# Reshaping a nanobody against a bacterial nucleotidyltransferase

Our starting design is a nanobody modelled against a largely helical bacterial nucleotidyltransferase. Every structure and outcome here is a computed prediction, with no experimental test behind it.

Target: MNPKKRDNFLKALDSLEEAIALPIENQRDIAGIIKNFEFVYELGWKFLKAYLEDQGMESGSPKDVLTKAFQSKIINDEKIWLEIIQARNLSVHTYDRELAEKLVSNIKNDYMNSFRELKNIH

Starting nanobody: QVQLVETGGGLVQAGGSLRLSCAASGNSLEDYLMGWFRQAPGKQRELVAAILLLGLTGYADSVKGRFTISRDNTKGSVYLQMNSLKPEDTAVYYCAALSVDNTNYEFDYWGRGTQVTVSS

Structure prediction before any mutation:
Amino acid sequence: MNPKKRDNFLKALDSLEEAIALPIENQRDIAGIIKNFEFVYELGWKFLKAYLEDQGMESGSPKDVLTKAFQSKIINDEKIWLEIIQARNLSVHTYDRELAEKLVSNIKNDYMNSFRELKNIH
Amino acid sequence: QVQLVETGGGLVQAGGSLRLSCAASGNSLEDYLMGWFRQAPGKQRELVAAILLLGLTGYADSVKGRFTISRDNTKGSVYLQMNSLKPEDTAVYYCAALSVDNTNYEFDYWGRGTQVTVSS
């Protein structure tokens, strides 16, 4: 497996961890967390894709990658990951503060453990 | 591919309520971010409400507290309950879906729209 993809994902995850650990005081903080989430998602699913391909599996779309990762017991909850994809899609349409705040709350409370699970992949 | 058909629009007095329904056919709704958009005359189309697979919902500031989005994945339906309607809610309302596989992040499936008119 290409160690660069894992390293890039871990750096993005570290940045997101730092962002959610700080008090959220303004719209700039909210936007920063959402931007970091977008990076962590993109690097995370592409890291999974590369890992599966290195194991000899074909994979294509984000959903296909997640289904195969779940069937291979690499990730534990396919439905939370499907929601993470939908949250990523919603993030580009987040125009008002309340919607952005709910997304940040879900990132902090519901999605972070899924991203942390990817640390176990070597 | 999913096909979307909205129903439930109409004329209503200010302060009234309407419930919009969106019937989906084709692929499972689990594969889509679902949303309601609206477009008033002379304005750009705007996202009104969105709902994720596990029930997280988001609303535009202009409608929060008055509108509720819901989904029934087994029936392939999405709903928008609109309460305390105001004349400024007058618009064509569209059901929209964004595939989890769509990498350009634009809603790629749209219903024909249903007119909602709120009279004073």

All three binding loops, CDR1 to CDR3, meet the target, mainly along the stretch from its Lys79 to His93. Nanobody leucines lie against this surface, while acidic CDR1 residues pair with target lysines. Numbering runs sequentially along each chain, and substitutions are always in the nanobody. Each variant is compared with the parent sequence, the best design so far.

## 1. What happens with leucine 52 to arginine and phenylalanine 107 to tyrosine?

Leu52 in CDR2 rests on the target's Glu83, Gln86, Ala87 and Leu90, and Phe107 in CDR3 on its His93. The modelled interface deteriorates sharply, and the parent stays. The complex cannot be placed reliably, so contacts offer no explanation.

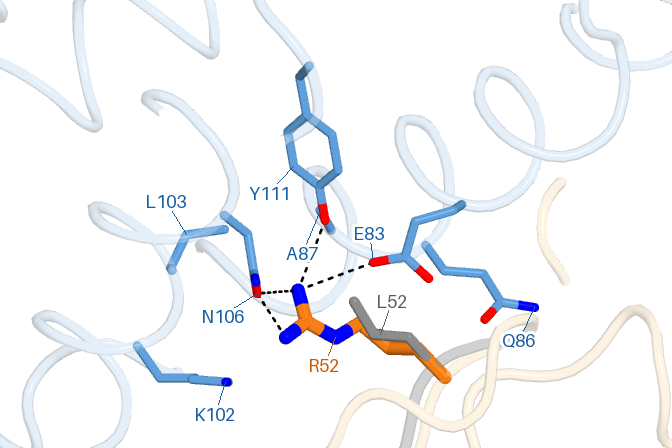
Leucine 52 to arginine near target Glu83, Gln86 and Ala87, with the old side chain gray, the new one orange and target residues blue. These views use one predicted model apiece and draw its polar contacts as dashes; a bond that most other predictions lack is treated as absent in the text.

## 2. How do glycine 58 to alanine and tyrosine 105 to histidine fare?

Gly58 in CDR2 grazes target Leu99. Tyr105 in CDR3 hydrogen-bonds to target Glu42 and lies against Arg88, Asn89 and Val92. The modelled interface improves, making this the new parent. Ala58 reaches target Lys102, while His105 trades the Glu42 bond for bonds to Arg88 and Asn89. Either substitution could be responsible.

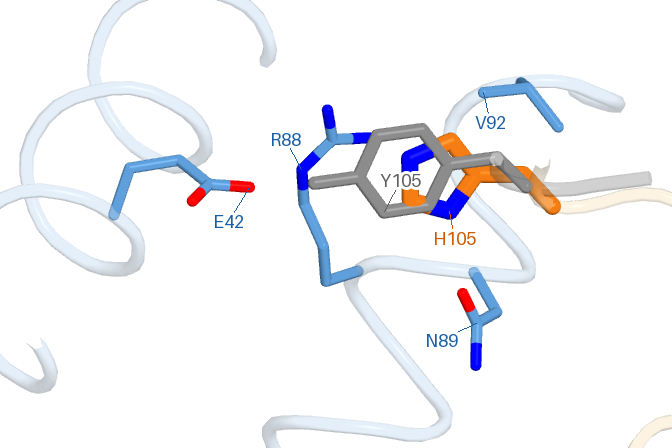
Tyrosine 105 to histidine, with target Glu42, Arg88, Asn89 and Val92.

## 3. What about glutamate 30 to valine with serine 99 to alanine?

Glu30 in CDR1 forms a salt bridge with target Lys79, while Ser99 in CDR3 brushes target Asn89. The pair is predicted to destabilize the complex and is dropped. Val30 bonds to target Gln86 through its backbone but cannot pair with a lysine, the likeliest cost.

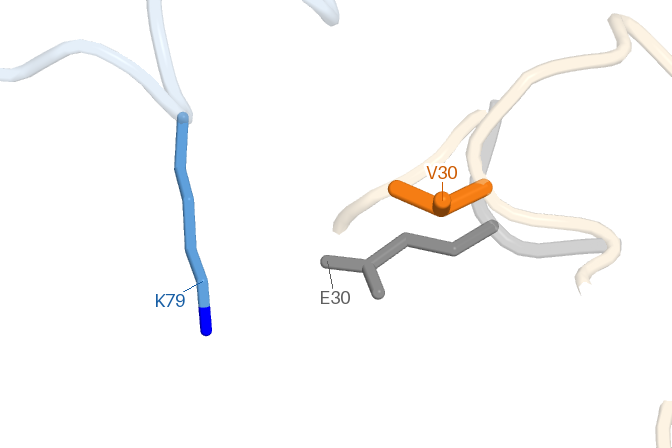
Glutamate 30 to valine, beside target Lys79.

## 4. Where do glutamate 30 to arginine and leucine 98 to histidine lead?

Glu30 pairs with target Lys79, and Leu98 in CDR3 sits against target Asn89. This variant is expected to be a weaker binder, so the parent stands. His98 still meets Asn89, but Arg30 finds no lasting partner, and neighboring Asp31 loses its salt bridge to target Lys63. A positive charge probably suits these lysines poorly.

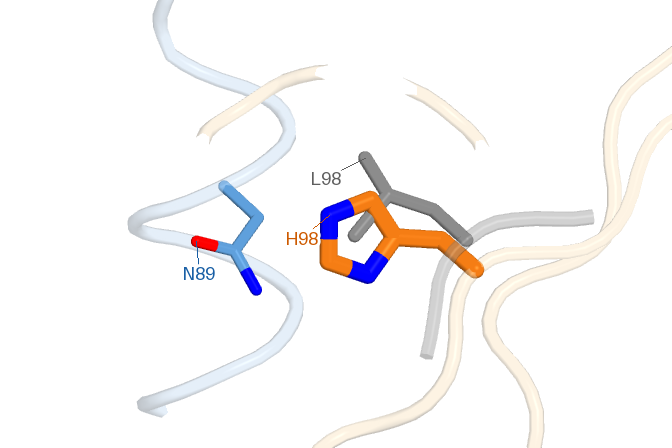
Leucine 98 to histidine, beside target Asn89.

## 5. What follows from leucine 52 to isoleucine and glycine 55 to lysine?

Leu52 contacts the target's Glu83, Gln86 and Ala87, and Gly55 skims Glu83. The modelled interface is about as good as before, and the parent remains. Similarly sized Ile52 keeps the Gln86 and Ala87 contacts, while Lys55 never settles on the target.

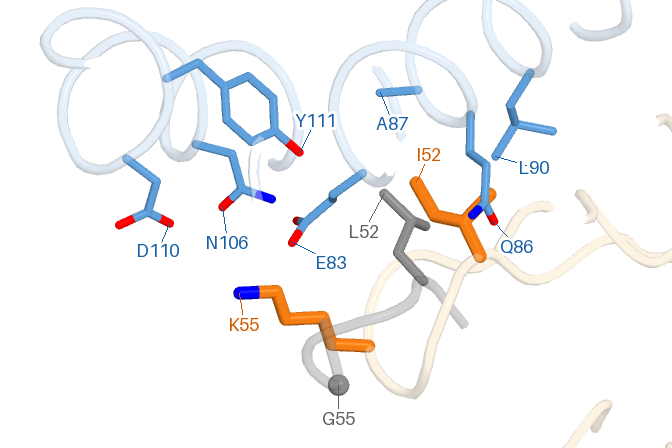
Leucine 52 to isoleucine and glycine 55 to lysine, with target Glu83, Gln86, Ala87 and Leu90.

## 6. What comes of threonine 57 to glycine and tyrosine 59 to alanine?

In CDR2, Thr57 only just reaches target Lys102, and Tyr59 grazes target Asp96, Glu98 and Leu99. Together the substitutions are predicted to stabilize the complex, and both carry forward. The new residues remain just as peripheral, so their contacts do not explain the gain.

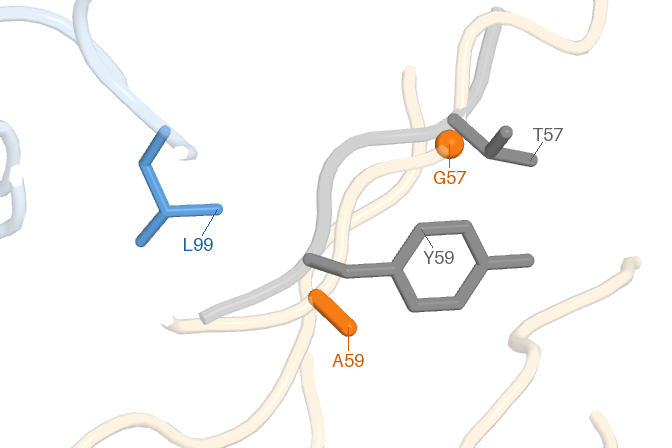
Tyrosine 59 to alanine and threonine 57 to glycine, near target Leu99.

## 7. How about tyrosine 32 to phenylalanine and leucine 98 to phenylalanine?

Tyr32 in CDR1 brushes target Gln86, and Leu98 leans on target Asn89. Here the modelled interface deteriorates, and neither substitution is kept. Both rings retain those contacts, but the nanobody's His105 loses its bond to Asn89 and its packing on target Arg88 and Val92. Phe98 may be disturbing that corner.

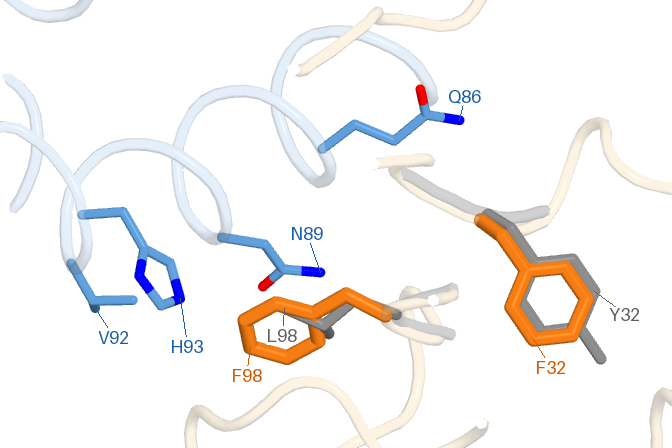
Leucine 98 and tyrosine 32 to phenylalanine, with target Gln86, Asn89, Val92 and His93.

## 8. What do leucine 53 to lysine and aspartate 101 to methionine do?

Leu53 in CDR2 lies against target Lys79 and Glu83, and Asp101 in CDR3 hydrogen-bonds to target Ser61. A much weaker binder is expected, so we keep the parent. Lys53 shifts to target Leu82, Met101 meets target Lys63 without the Ser61 bond, and the nanobody's Glu30 loses its salt bridge. Repulsion from Lys79 and the missing hydrogen bond may both contribute.

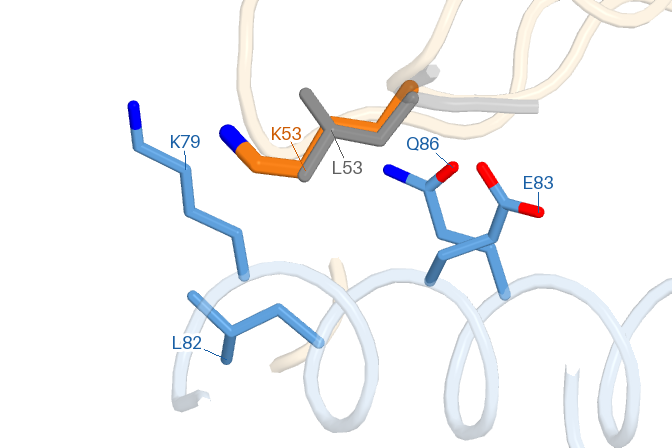
Leucine 53 to lysine, with target Lys79, Leu82, Glu83 and Gln86.

## 9. What is the effect of leucine 33 to methionine and alanine 58 to glutamate?

Leu33 in CDR1 covers the target's Gln86, Asn89 and Leu90, and Ala58 touches its Lys102. The variant is predicted to destabilize the complex and is set aside. Met33 keeps the same partners. Glu58 touches Lys102 but also approaches target Glu98, so like-charge repulsion is a plausible cause.

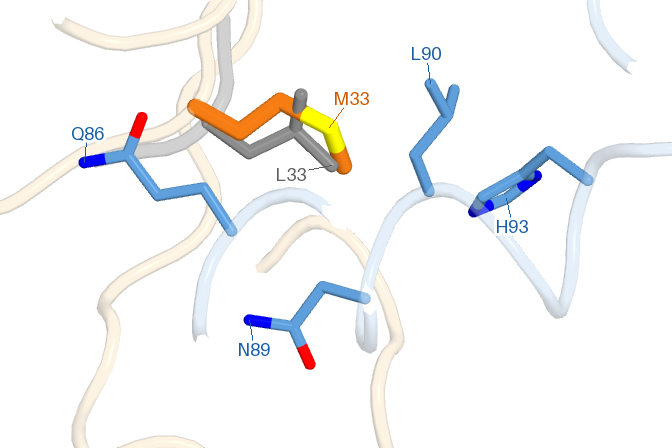
Leucine 33 to methionine, with target Gln86, Asn89, Leu90 and His93.

## 10. And leucine 56 to phenylalanine with histidine 105 to leucine?

Leu56 in CDR2 skims target Lys102 and Asn106, while His105 hydrogen-bonds to target Arg88 and Asn89. Predicted binding hardly moves, and the parent holds. Phe56 settles against target Glu83, Asn106 and Asp110. Leu105 retains packing and a backbone bond to target His93 but loses the side-chain bonds, so gains and losses may cancel.

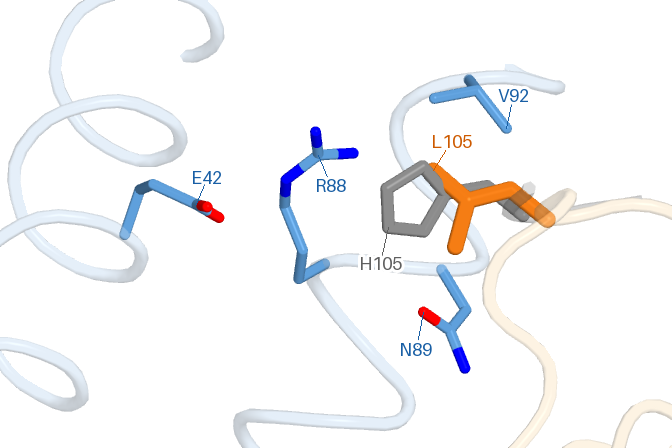
Histidine 105 to leucine, with target Glu42, Arg88, Asn89 and Val92.

## 11. How do leucine 52 to serine and leucine 54 to arginine play out?

Leu52 rests on target Glu83, Gln86 and Ala87. Leu54 contacts target Ile80 and bonds to Glu83 through its backbone. This variant is expected to be a stronger binder and becomes the parent. Ser52 and the backbone of Leu53 now hydrogen-bond to Glu83, while Arg54 keeps its predecessor's contacts. Hydrogen-bond donors and a nearby positive charge plausibly suit that acidic residue.

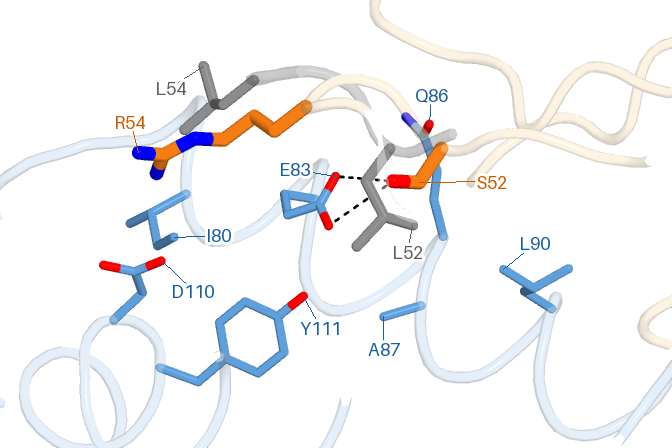
Leucine 52 to serine and leucine 54 to arginine, with target Ile80, Glu83, Gln86 and Ala87.

## 12. What happens after serine 52 to phenylalanine and leucine 98 to threonine?

Ser52 bonds to target Glu83, and Leu98 meets target Asn89. The modelled interface deteriorates badly, leaving the parent in place. Thr98 still touches Asn89, and Phe52 spreads across target Glu83, Gln86, Ala87 and Leu90. However, the Glu83 bonds from positions 52 and 53 vanish, as does the Glu30 salt bridge. The ring may be too bulky here.

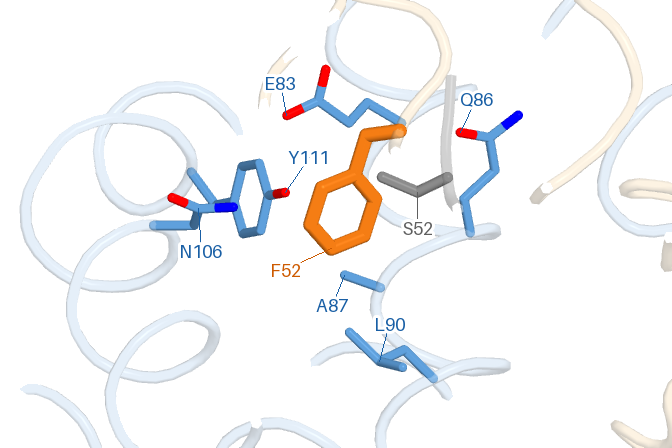
Serine 52 to phenylalanine, with target Glu83, Gln86, Ala87 and Leu90.

## 13. What about tyrosine 32 to asparagine and leucine 53 to serine?

Tyr32 grazes target Gln86, and the Leu53 backbone bonds to target Glu83 and Gln86. The prediction is a less stable complex, so the parent stays. Asn32 remains marginal, and Ser53 hydrogen-bonds to both target residues. These contacts leave the decline unexplained.

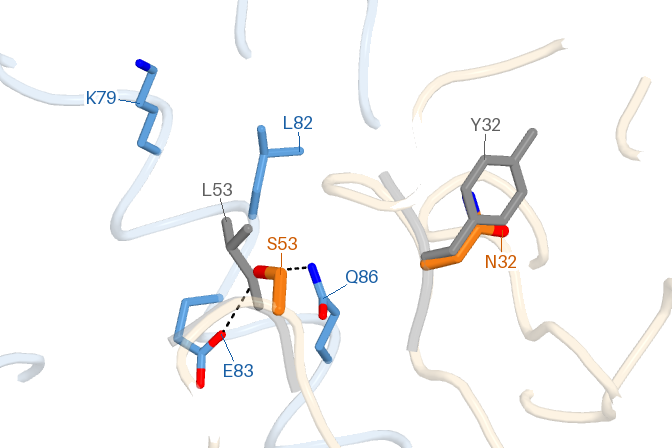
Leucine 53 to serine and tyrosine 32 to asparagine, with target Lys79, Leu82, Glu83 and Gln86.

## 14. How do glutamate 30 to aspartate and phenylalanine 107 to methionine compare?

Glu30 pairs with target Lys79, and Phe107 rests on target His93. Expected binding is essentially level, and the parent is retained. Asp30 preserves the salt bridge, suggesting that charge matters more than length. Met107 loses steady contact at little apparent cost.

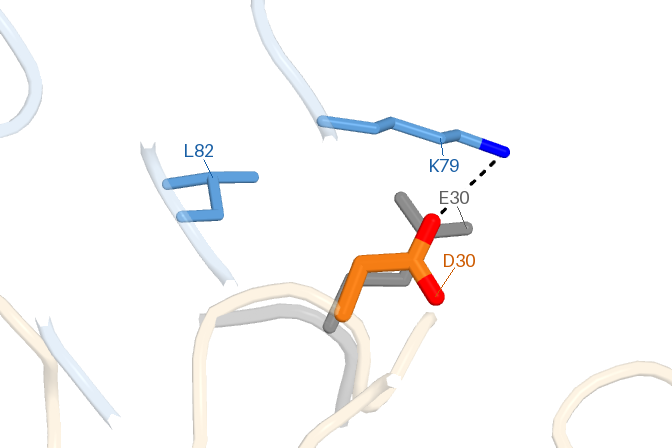
Glutamate 30 to aspartate, with target Lys79 and Leu82.

## 15. What results from serine 52 to alanine and leucine 53 to phenylalanine?

Ser52 and the Leu53 backbone both bond to target Glu83. The modelled interface comes out much the same, so neither substitution is adopted. Both bonds disappear, but Ala52 touches target Gln86 and the nanobody's Arg54 gains a salt bridge to Glu83, which may compensate.

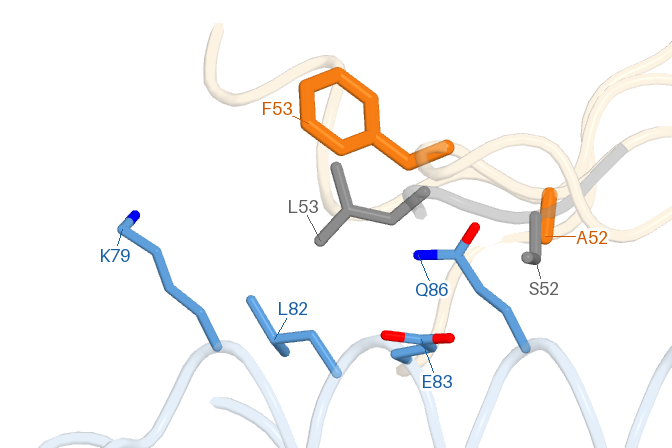
Leucine 53 to phenylalanine and serine 52 to alanine, with target Lys79, Leu82, Glu83 and Gln86.

## What this target wants

The best design is variant 11, carrying Ser52, Arg54, Gly57, Ala58, Ala59 and His105. Its interface is confidently modelled, and it is expected to bind far better than the start.

Final nanobody: QVQLVETGGGLVQAGGSLRLSCAASGNSLEDYLMGWFRQAPGKQRELVAAISLRGLGAAADSVKGRFTISRDNTKGSVYLQMNSLKPEDTAVYYCAALSVDNTNHEFDYWGRGTQVTVSS

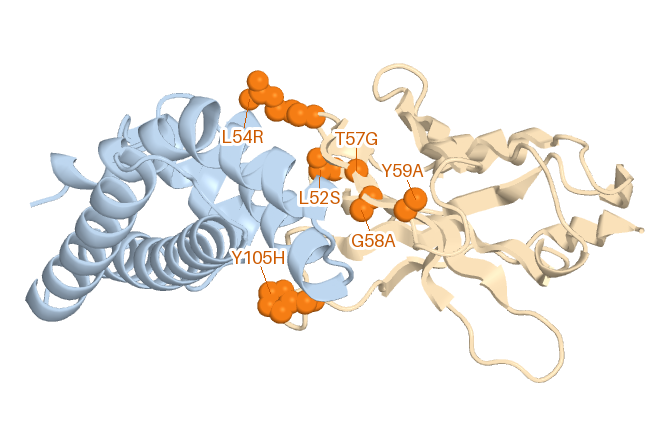
The final complex, with the target pale blue, the nanobody pale orange and the changed side chains as orange spheres.

The predictions favor acidic nanobody residues at 30 and 31, facing target Lys79 and Lys63, and Asp101 bonding to target Ser61. Around target Glu83, they favor a small residue at 52 together with arginine at 54, supported by backbone hydrogen bonds. Nonpolar Leu33, Leu56, Leu98 and Val100 supply packing along the target's helices, while His105 bonds to target Asn89 and His93. Small residues suit positions 57 to 59.

The models argue against arginine or phenylalanine at 52, lysine or serine at 53, glutamate at 58, removing the acid at 30, and replacing Leu98. Because substitutions always came in pairs, each of these preferences remains an inference.